Substitutions in a minibinder against an SGNH hydrolase domain-containing protein

The target was an SGNH hydrolase domain-containing protein from Enterobacteriaceae, or possibly one domain of it.

Target sequence: MFVWGDSHGAEISYALSKLTSVYTATYSACPPVVGFTSTERPECQAHNMRVLDFILNNKKIKNVVLAANYNKYEGDEKYSGFVKGFENTVKKLTDGGKRVTVLDQIPSPGVNVPNDLANAKFIVNKSFAYDDTTFKKIEFENGVNIFHFEKYLCDRDSCSMMYENYPVLFDDNHLSLTVAKIMAPHIYEMISDNRKENERF

Starting 77-residue minibinder: MRLKKKKKVEHFIDDDEKEELKERLKQLEGYIKSFKKFIEKVEKNGDDDEDAQKQVKIRELMMPAIREDMEFLEDIL

Structure prediction before any mutation:
């Protein structure tokens, strides 16, 4: 299993490593997209080309998990080519015989979750609107698995800052490790069930 | 297919990202201190108020999760 992402792949990769062998390439503010350019991360494109070549030339890598903070990369002049580049990257992976699982947008309230909770006189679980605006623009081929964080962290379009009694994020956008460890078995089951079906045929 | 558990996470971190993660680690340490201070204050005052005790319990349940995030950040730094 190979986890390829920006910084949103780091917690999930760590959590998945408790369940299976994981290779990882995560680079902050550099999403798993060939043809993406960033003035913030000038080396992003070269890094992504190297990661793609490594994955495609390694026959032992059969499953690729993609993670990104999708909403970061649209509507900002620093970034170019995200949506179409993401679609093309997935296609290159599937054409290369890889099974692709895409993690969707981690729900974010636009505030630092632990700080907001810690500074409250009375800590309560707060709700906020799910924003998957950028993720919705990406079109996927048949056979691409999509993992939906919102199925666990939201009730329809209303998401929560706490899962049970745990902060969902450890800042304003990164998944907490505790919640990542809760999500990882579900991600792994999605990948494992597809493998069992394919092996039977 | 074989399931193997490994504690190896390879994350590419540049110097700017290291500085951001150190700042976040410091913030998480501050939240733990704030929670401990609240719990000590409620205990010292002998406050038996139901809402005060619920707020102690919430903080006690949250601290282990915050400590896991601190451990993760320390491991990748």
């Amino acid at each position: 299993m190979f986890v390829w992402g920006d910084s949103h792949g780091a917690e999930i990769s760590y959590a998945l490593s408790k369940l299976t062998s994981v290779y990882t390439a995560t680079y902050s503010a550099c999403p798993p997209v060939v043809g993406f350019t960033s003035t913030e991360r000038p080396e992003c494109q070269a890094h992504n080309m190297r990661v793609l070549d490594f994955i495609l030339n390694n026959k032992k890598i059969k499953n690729v998990v993609l993670a990104a903070n999708y909403n970061k990369y649209e509507g900002d002049e620093k970034y170019s080519g995200f949506v179409k580049g993401f679609e093309n990257t997935v296609k290159k992976l599937t054409d290369g015989g890889k099974r692709v699982t895409v993690l969707d947008q981690i729900p974010s309230p636009g505030v630092n979750v632990p700080n907001d909770l810690a500074n409250a006189k009375f800590i309560v679980n707060k709700s906020f609107a799910y924003d998957d605006t950028t993720f919705k623009k990406i079109e996927f081929e048949n056979g691409v698995n999509i993992f939906h964080f919102e199925k666990y962290l939201c009730d329809r379009d209303s998401c929560s800052m706490m899962y049970e009694n745990y902060p969902v994020l450890f800042d304003d956008n990164h998944l907490s490790l505790t919640v990542a460890k809760i999500m990882a078995p579900h991600i792994y089951e999605m990948i494992s069930d597809n493998r069992k079906e394919n092996e039977r045929f | 297919m074989r399931l193997k558990k490994k504690k190896k996470v390879e994350h590419f971190i540049d110097d700017d990202e290291k500085e951001e993660l150190k700042e976040r680690l410091k913030q998480l340490e501050g939240y733990i201190k704030s929670f401990k201070k609240f719990i000590e204050k409620v205990e010292k005052n002998g406050d038996d108020d139901e809402d005060a005790q619920k707020q102690v319990k919430i903080r006690e349940l949250m601290m282990p999760a915050i400590r896991e995030d601190m451990e993760f950040l320390e491991d990748i730094l």

All structures and effects on binding are a prediction model's presumably reasonable estimates, and none was measured.

In the first trial, with the starting design as the baseline, the predicted interaction between the target and the E68Y variant suffered. Glu68, in the binder's second helix, had formed a hydrogen bond with target Thr178 and a salt bridge with Lys181. Tyrosine is bulkier and uncharged, so losing the salt bridge may have mattered, although the variant could not be placed reliably. The baseline was kept.

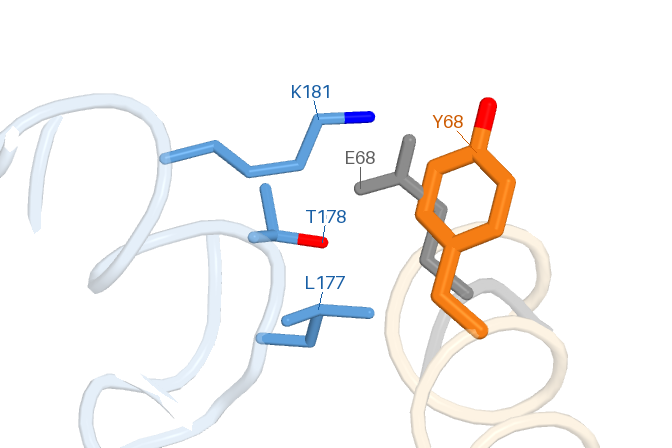
E68Y, with the old side chain in gray, the new one in orange, and target Leu177, Thr178 and Lys181 in blue. Only one of the repeated predictions is pictured each time, with dashes for its possible hydrogen bonds; the text counts only contacts that most of the models share.

When R24H and R59F were introduced together, predicted binding declined. Arg24, in the binder's first helix, had lain against target Phe170 and formed a salt bridge with Asp171. Arg59, in the second, had touched target Ile123 and hydrogen-bonded to the Ala120 backbone. Histidine is shorter and mostly neutral, and phenylalanine's side chain cannot donate a hydrogen bond, so either could have been responsible. No dependable pose emerged, and neither was retained.

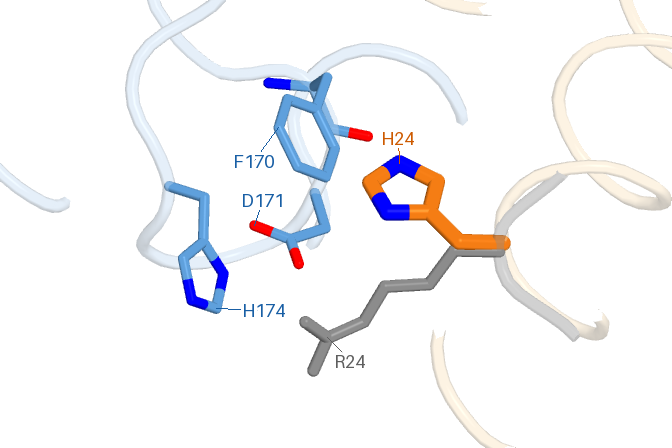
R24H near target Phe170, Asp171 and His174, with the variant laid onto the earlier design's pose.

One would expect the next variant, with M1K and R59I, to bind more weakly than the baseline. Its placement was also uncertain. The binder's Met1 had made no consistent contact, which pointed toward the loss of Arg59 and its hydrogen bond, though neither substitution was tested alone. Both were dropped.

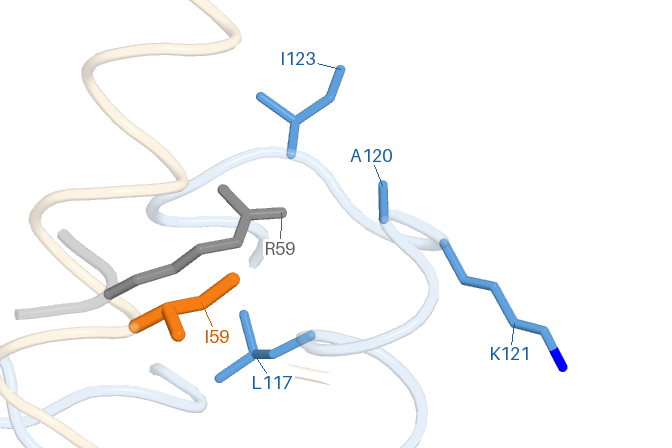
R59I near target Leu117, Ala120, Lys121 and Ile123.

The computed outcome of F35I was essentially flat for binding. In the binder's first helix, Phe35 had touched target Ala118 and Ile123, whereas the smaller isoleucine reached only Ala118. Binder Met62 also lost Ile123, while Met1 and Leu3 found new hydrophobic contacts elsewhere, perhaps compensating. Phe35 stayed.

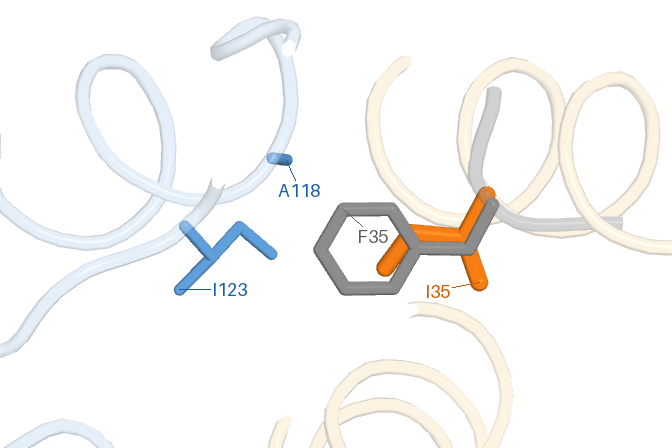
F35I beside target Ala118 and Ile123.

With F12H in place, the baseline was predicted to be outperformed. Phe12, in the binder's strand, had rested against target Ala25 and His47 and paired its backbone with Thr26. His12 lay against Tyr27 instead and extended the backbone pairing to Ser28. Binder His11 also gained contact with target Ser7, Glu17 a salt bridge with Arg41, and Tyr31 a hydrogen bond with Asn115. The smaller, polar ring may have let the strand settle more closely. This variant became the baseline.

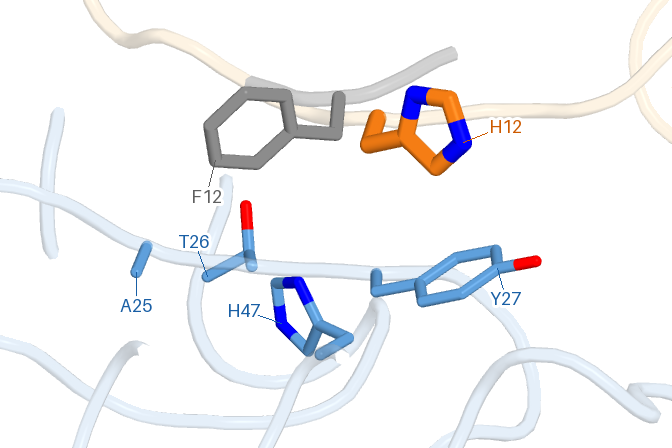
F12H among target Ala25, Thr26, Tyr27 and His47.

The predicted interaction benefited from V9I and S34T, introduced together. In the binder's strand, Val9 had touched target Ala10 and Tyr14; the longer Ile9 met Tyr14 and Thr24. In the first helix, Thr34 grazed target Ala118, where serine had made no lasting contact. Binder Lys8 and Glu10 gained backbone hydrogen bonds with target Thr24, and Met62 reached Met162. Fuller strand pairing was a plausible cause, but credit could not be divided. Both were carried forward.

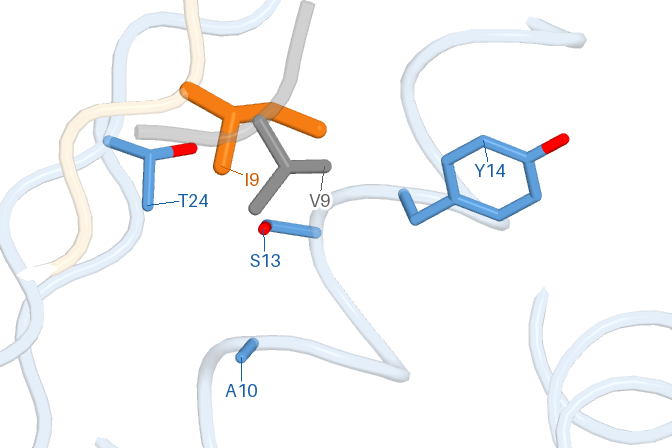
V9I among target Ala10, Ser13, Tyr14 and Thr24.

When Q55R and F72H entered the new baseline, predicted binding fell sharply. Both lay in the binder's second helix. Gln55 had rested against target Phe122 and Ile123, hydrogen-bonding to the latter's backbone, while Phe72 had sat among Ala10, Glu11, Tyr14 and Leu177. Added charge at 55 or added polarity in the largely hydrophobic site at 72 could have been costly, but there was no trustworthy pose to inspect. Both were rejected.

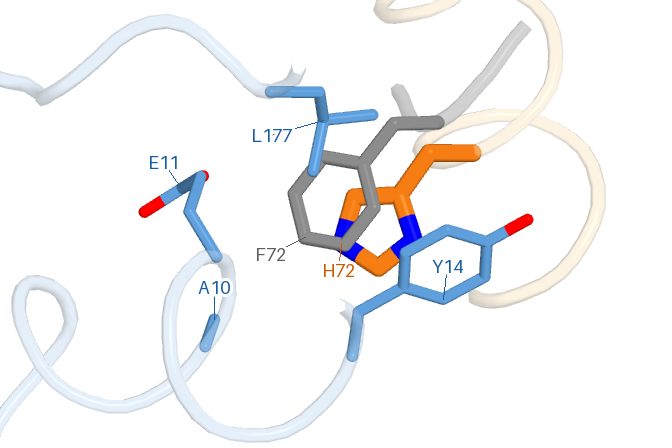
F72H among target Ala10, Glu11, Tyr14 and Leu177.

One would expect the variant combining T34K with Q55R to bind far more weakly than the baseline. Binder Lys34 formed a hydrogen bond with target Asn119, but Arg55 only brushed Ala120, giving up glutamine's contacts with Phe122 and Ile123. The binder's strand also loosened at target Thr24, and Asp14 lost a salt bridge with target Arg41. Both variants containing Arg55 had fared badly, suggesting that it fitted this loop poorly. The baseline stood.

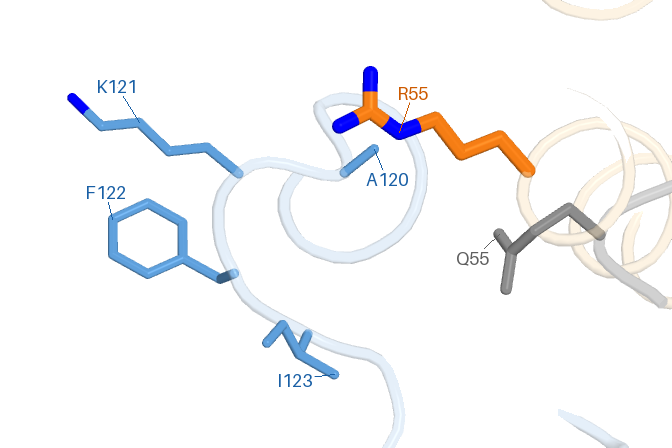
Q55R beside target Ala120, Lys121, Phe122 and Ile123.

The computed outcome of K8I with D69K was strongly negative for binding. Just before the binder's strand, Ile8 paired with the backbone of target Val22, replacing lysine's contacts with Tyr23 and Thr24. In the second helix, Asp69 had touched target Phe170 and Ser176 and hydrogen-bonded to the Leu177 backbone at the start of a helix, a favorable place for a carboxylate. Lys69 kept only Phe170 and formed a salt bridge with Glu11, which apparently did not offset the losses. Neither substitution was kept.

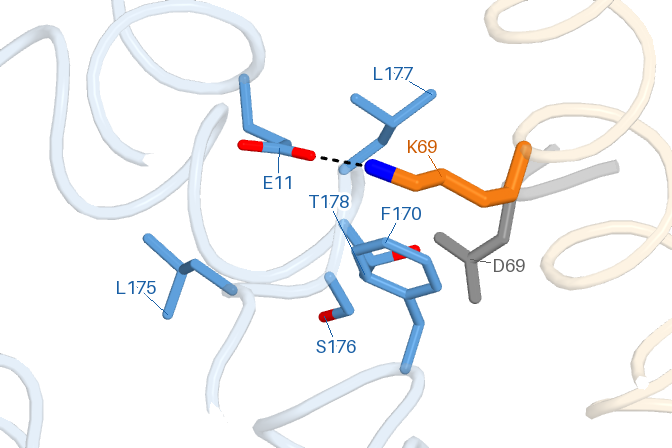
D69K near target Glu11, Phe170, Leu175, Ser176, Leu177 and Thr178.

Against the variant with A65D and F72Y, the baseline was predicted to remain much the better binder. In the binder's second helix, Ala65 had lightly touched target Tyr166 and Thr178; Asp65 pressed against both and hydrogen-bonded to Thr178. Tyr72 exchanged target Ala10 for Phe170 and hydrogen-bonded to Glu11. However, the binder's strand lost backbone bonds with target Thr24 and Thr26. Accommodating the larger, more polar side chains may have disturbed that pairing. Both were discarded.

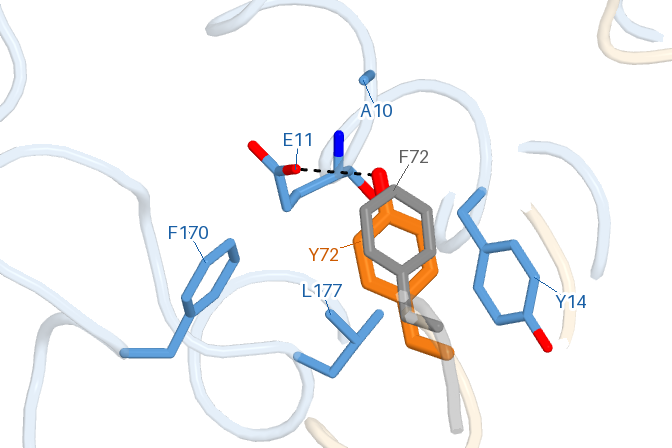
F72Y among target Ala10, Glu11, Tyr14, Phe170 and Leu177.

The predicted interaction suffered greatly with E17D and F72L. In the binder's first helix, Glu17 had hydrogen-bonded to target Ser28 and formed a salt bridge with Arg41; the shorter Asp17 bonded to Thr26 instead. Binder Leu72 kept target Tyr14 and Leu177 and reached Lys181, but lost Ala10 and Glu11. The whole pose shifted, and strand pairing at target Thr24 was lost. Either smaller side chain might have permitted the movement. The baseline was unchanged.

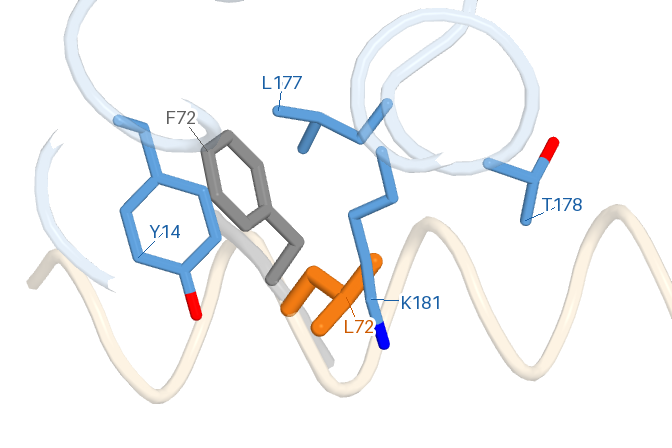
F72L near target Tyr14, Leu177, Thr178 and Lys181, with the old binder laid onto the new pose.

When H11F and D69Q were introduced, predicted binding declined steeply. His11, in the binder's strand, had touched target Ser7, Ala10 and Thr26 and hydrogen-bonded to Thr26 and Ser28. Phe11, lacking the ring nitrogens, retained only Ala10. Binder Gln69 preserved the bond to the target's Leu177 backbone and added one to Glu11, but gave up Ser176 and the negative charge. The lost histidine bonds offered a likely, though unisolated, explanation. Neither was adopted.

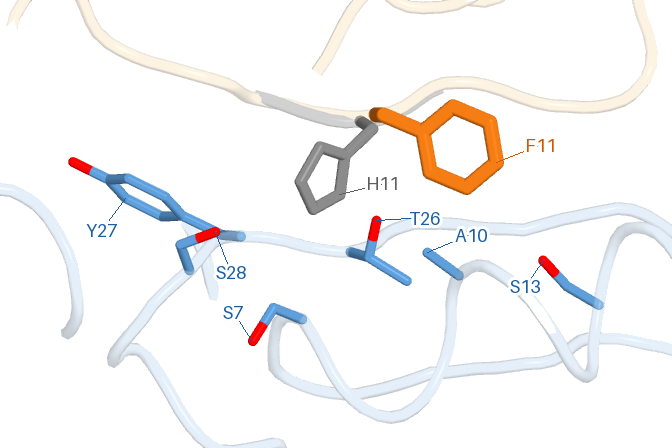
H11F among target Ser7, Ala10, Ser13, Thr26, Tyr27 and Ser28.

One would expect the H12N variant to bind more weakly than the baseline. Like His12, the binder's Asn12 paired its backbone with target Thr26 and lay against Tyr27, so the contacts did not explain the decline. Histidine, predicted to surpass both phenylalanine and asparagine here, was retained.

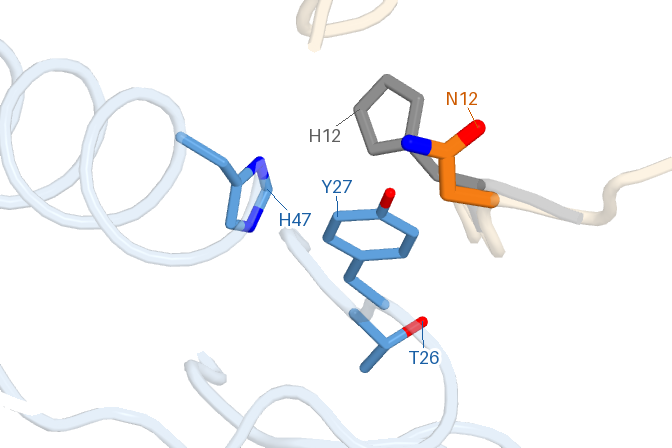
H12N beside target Thr26, Tyr27 and His47.

The computed outcome of E10F with I58L was positive for binding. In the binder's strand, Phe10 preserved the pairing with target Thr24 and Thr26 and added a backbone hydrogen bond to Thr26; phenylalanine's greater preference for strands may have helped. In the second helix, Leu58 kept isoleucine's contact with target Ile123 and also reached Asn165. Binder Thr34, Phe35 and Leu61 settled against target Ala118, Leu117 and Tyr166, respectively, although Phe35 left Ile123 and Glu68 lost its bond to Thr178. The pair, whose effects could not be separated, entered the baseline.

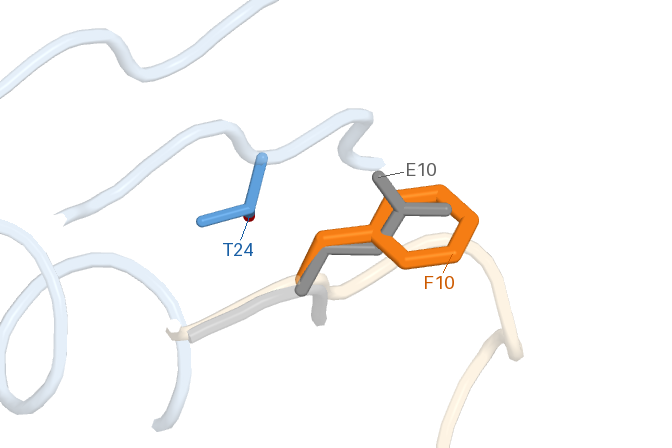
E10F beside target Thr24.

Faced with the variant carrying D51L and Q55L, the baseline was predicted to remain by far the better binder. In the binder's second helix, Asp51 and Gln55 had both touched target Phe122. Leucine might seem suited to that aromatic neighbor, but it could not reproduce glutamine's hydrogen bond to the target's Ile123 backbone. No reliable pose was obtained to support this explanation, and both were set aside.

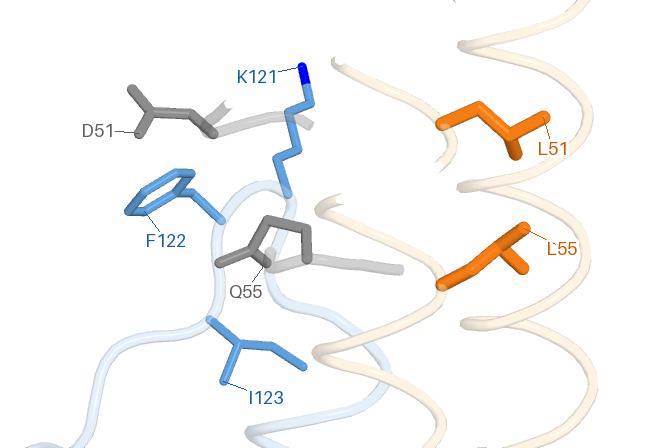
Q55L and D51L near target Lys121, Phe122 and Ile123, with the variant laid onto the earlier design's pose.

The best design therefore carried V9I, E10F, F12H, S34T and I58L. It had a confidently modelled interface and was predicted to bind far better than the starting design.

Final sequence: MRLKKKKKIFHHIDDDEKEELKERLKQLEGYIKTFKKFIEKVEKNGDDDEDAQKQVKLRELMMPAIREDMEFLEDIL

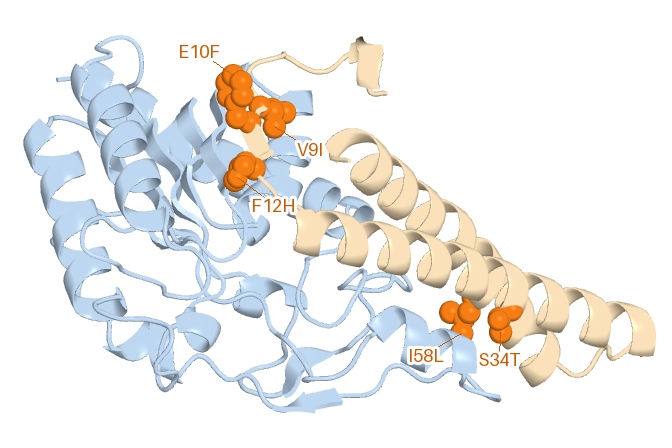
The final complex, with the target in pale blue, the binder in pale orange, and side chains differing from the start as orange spheres.

For this target, the predictions favored backbone pairing of binder positions 8 to 12 with target Thr24 through Ser28. Every improved variant extended this backbone bonding, and several of the poorest lost part of it. The preferred strand had hydrophobic Ile9 and Phe10, a hydrogen-bonding His11, and histidine at 12. Along the helices, the predictions favored Phe72 against target Tyr14 and Leu177, and modest packing gains from Thr34 and Leu58 beside Ala118, Ile123 and Asn165, with either phenylalanine or isoleucine tolerated at 35.

They also favored keeping the binder's charge partners, Glu17, Arg24 and Glu68, opposite target Arg41, Asp171 and Lys181, and keeping Gln55, Arg59 and Asp69 bonded to the target backbone. Changes to avoid included hydrophobic replacements for these polar residues, shorter side chains at 17 or 24, positive charge at 55 or 69, and histidine, tyrosine or leucine at 72. Most of these preferences were inferred from paired substitutions, so they are less certain than those at positions 12, 35 and 68, which were tested alone.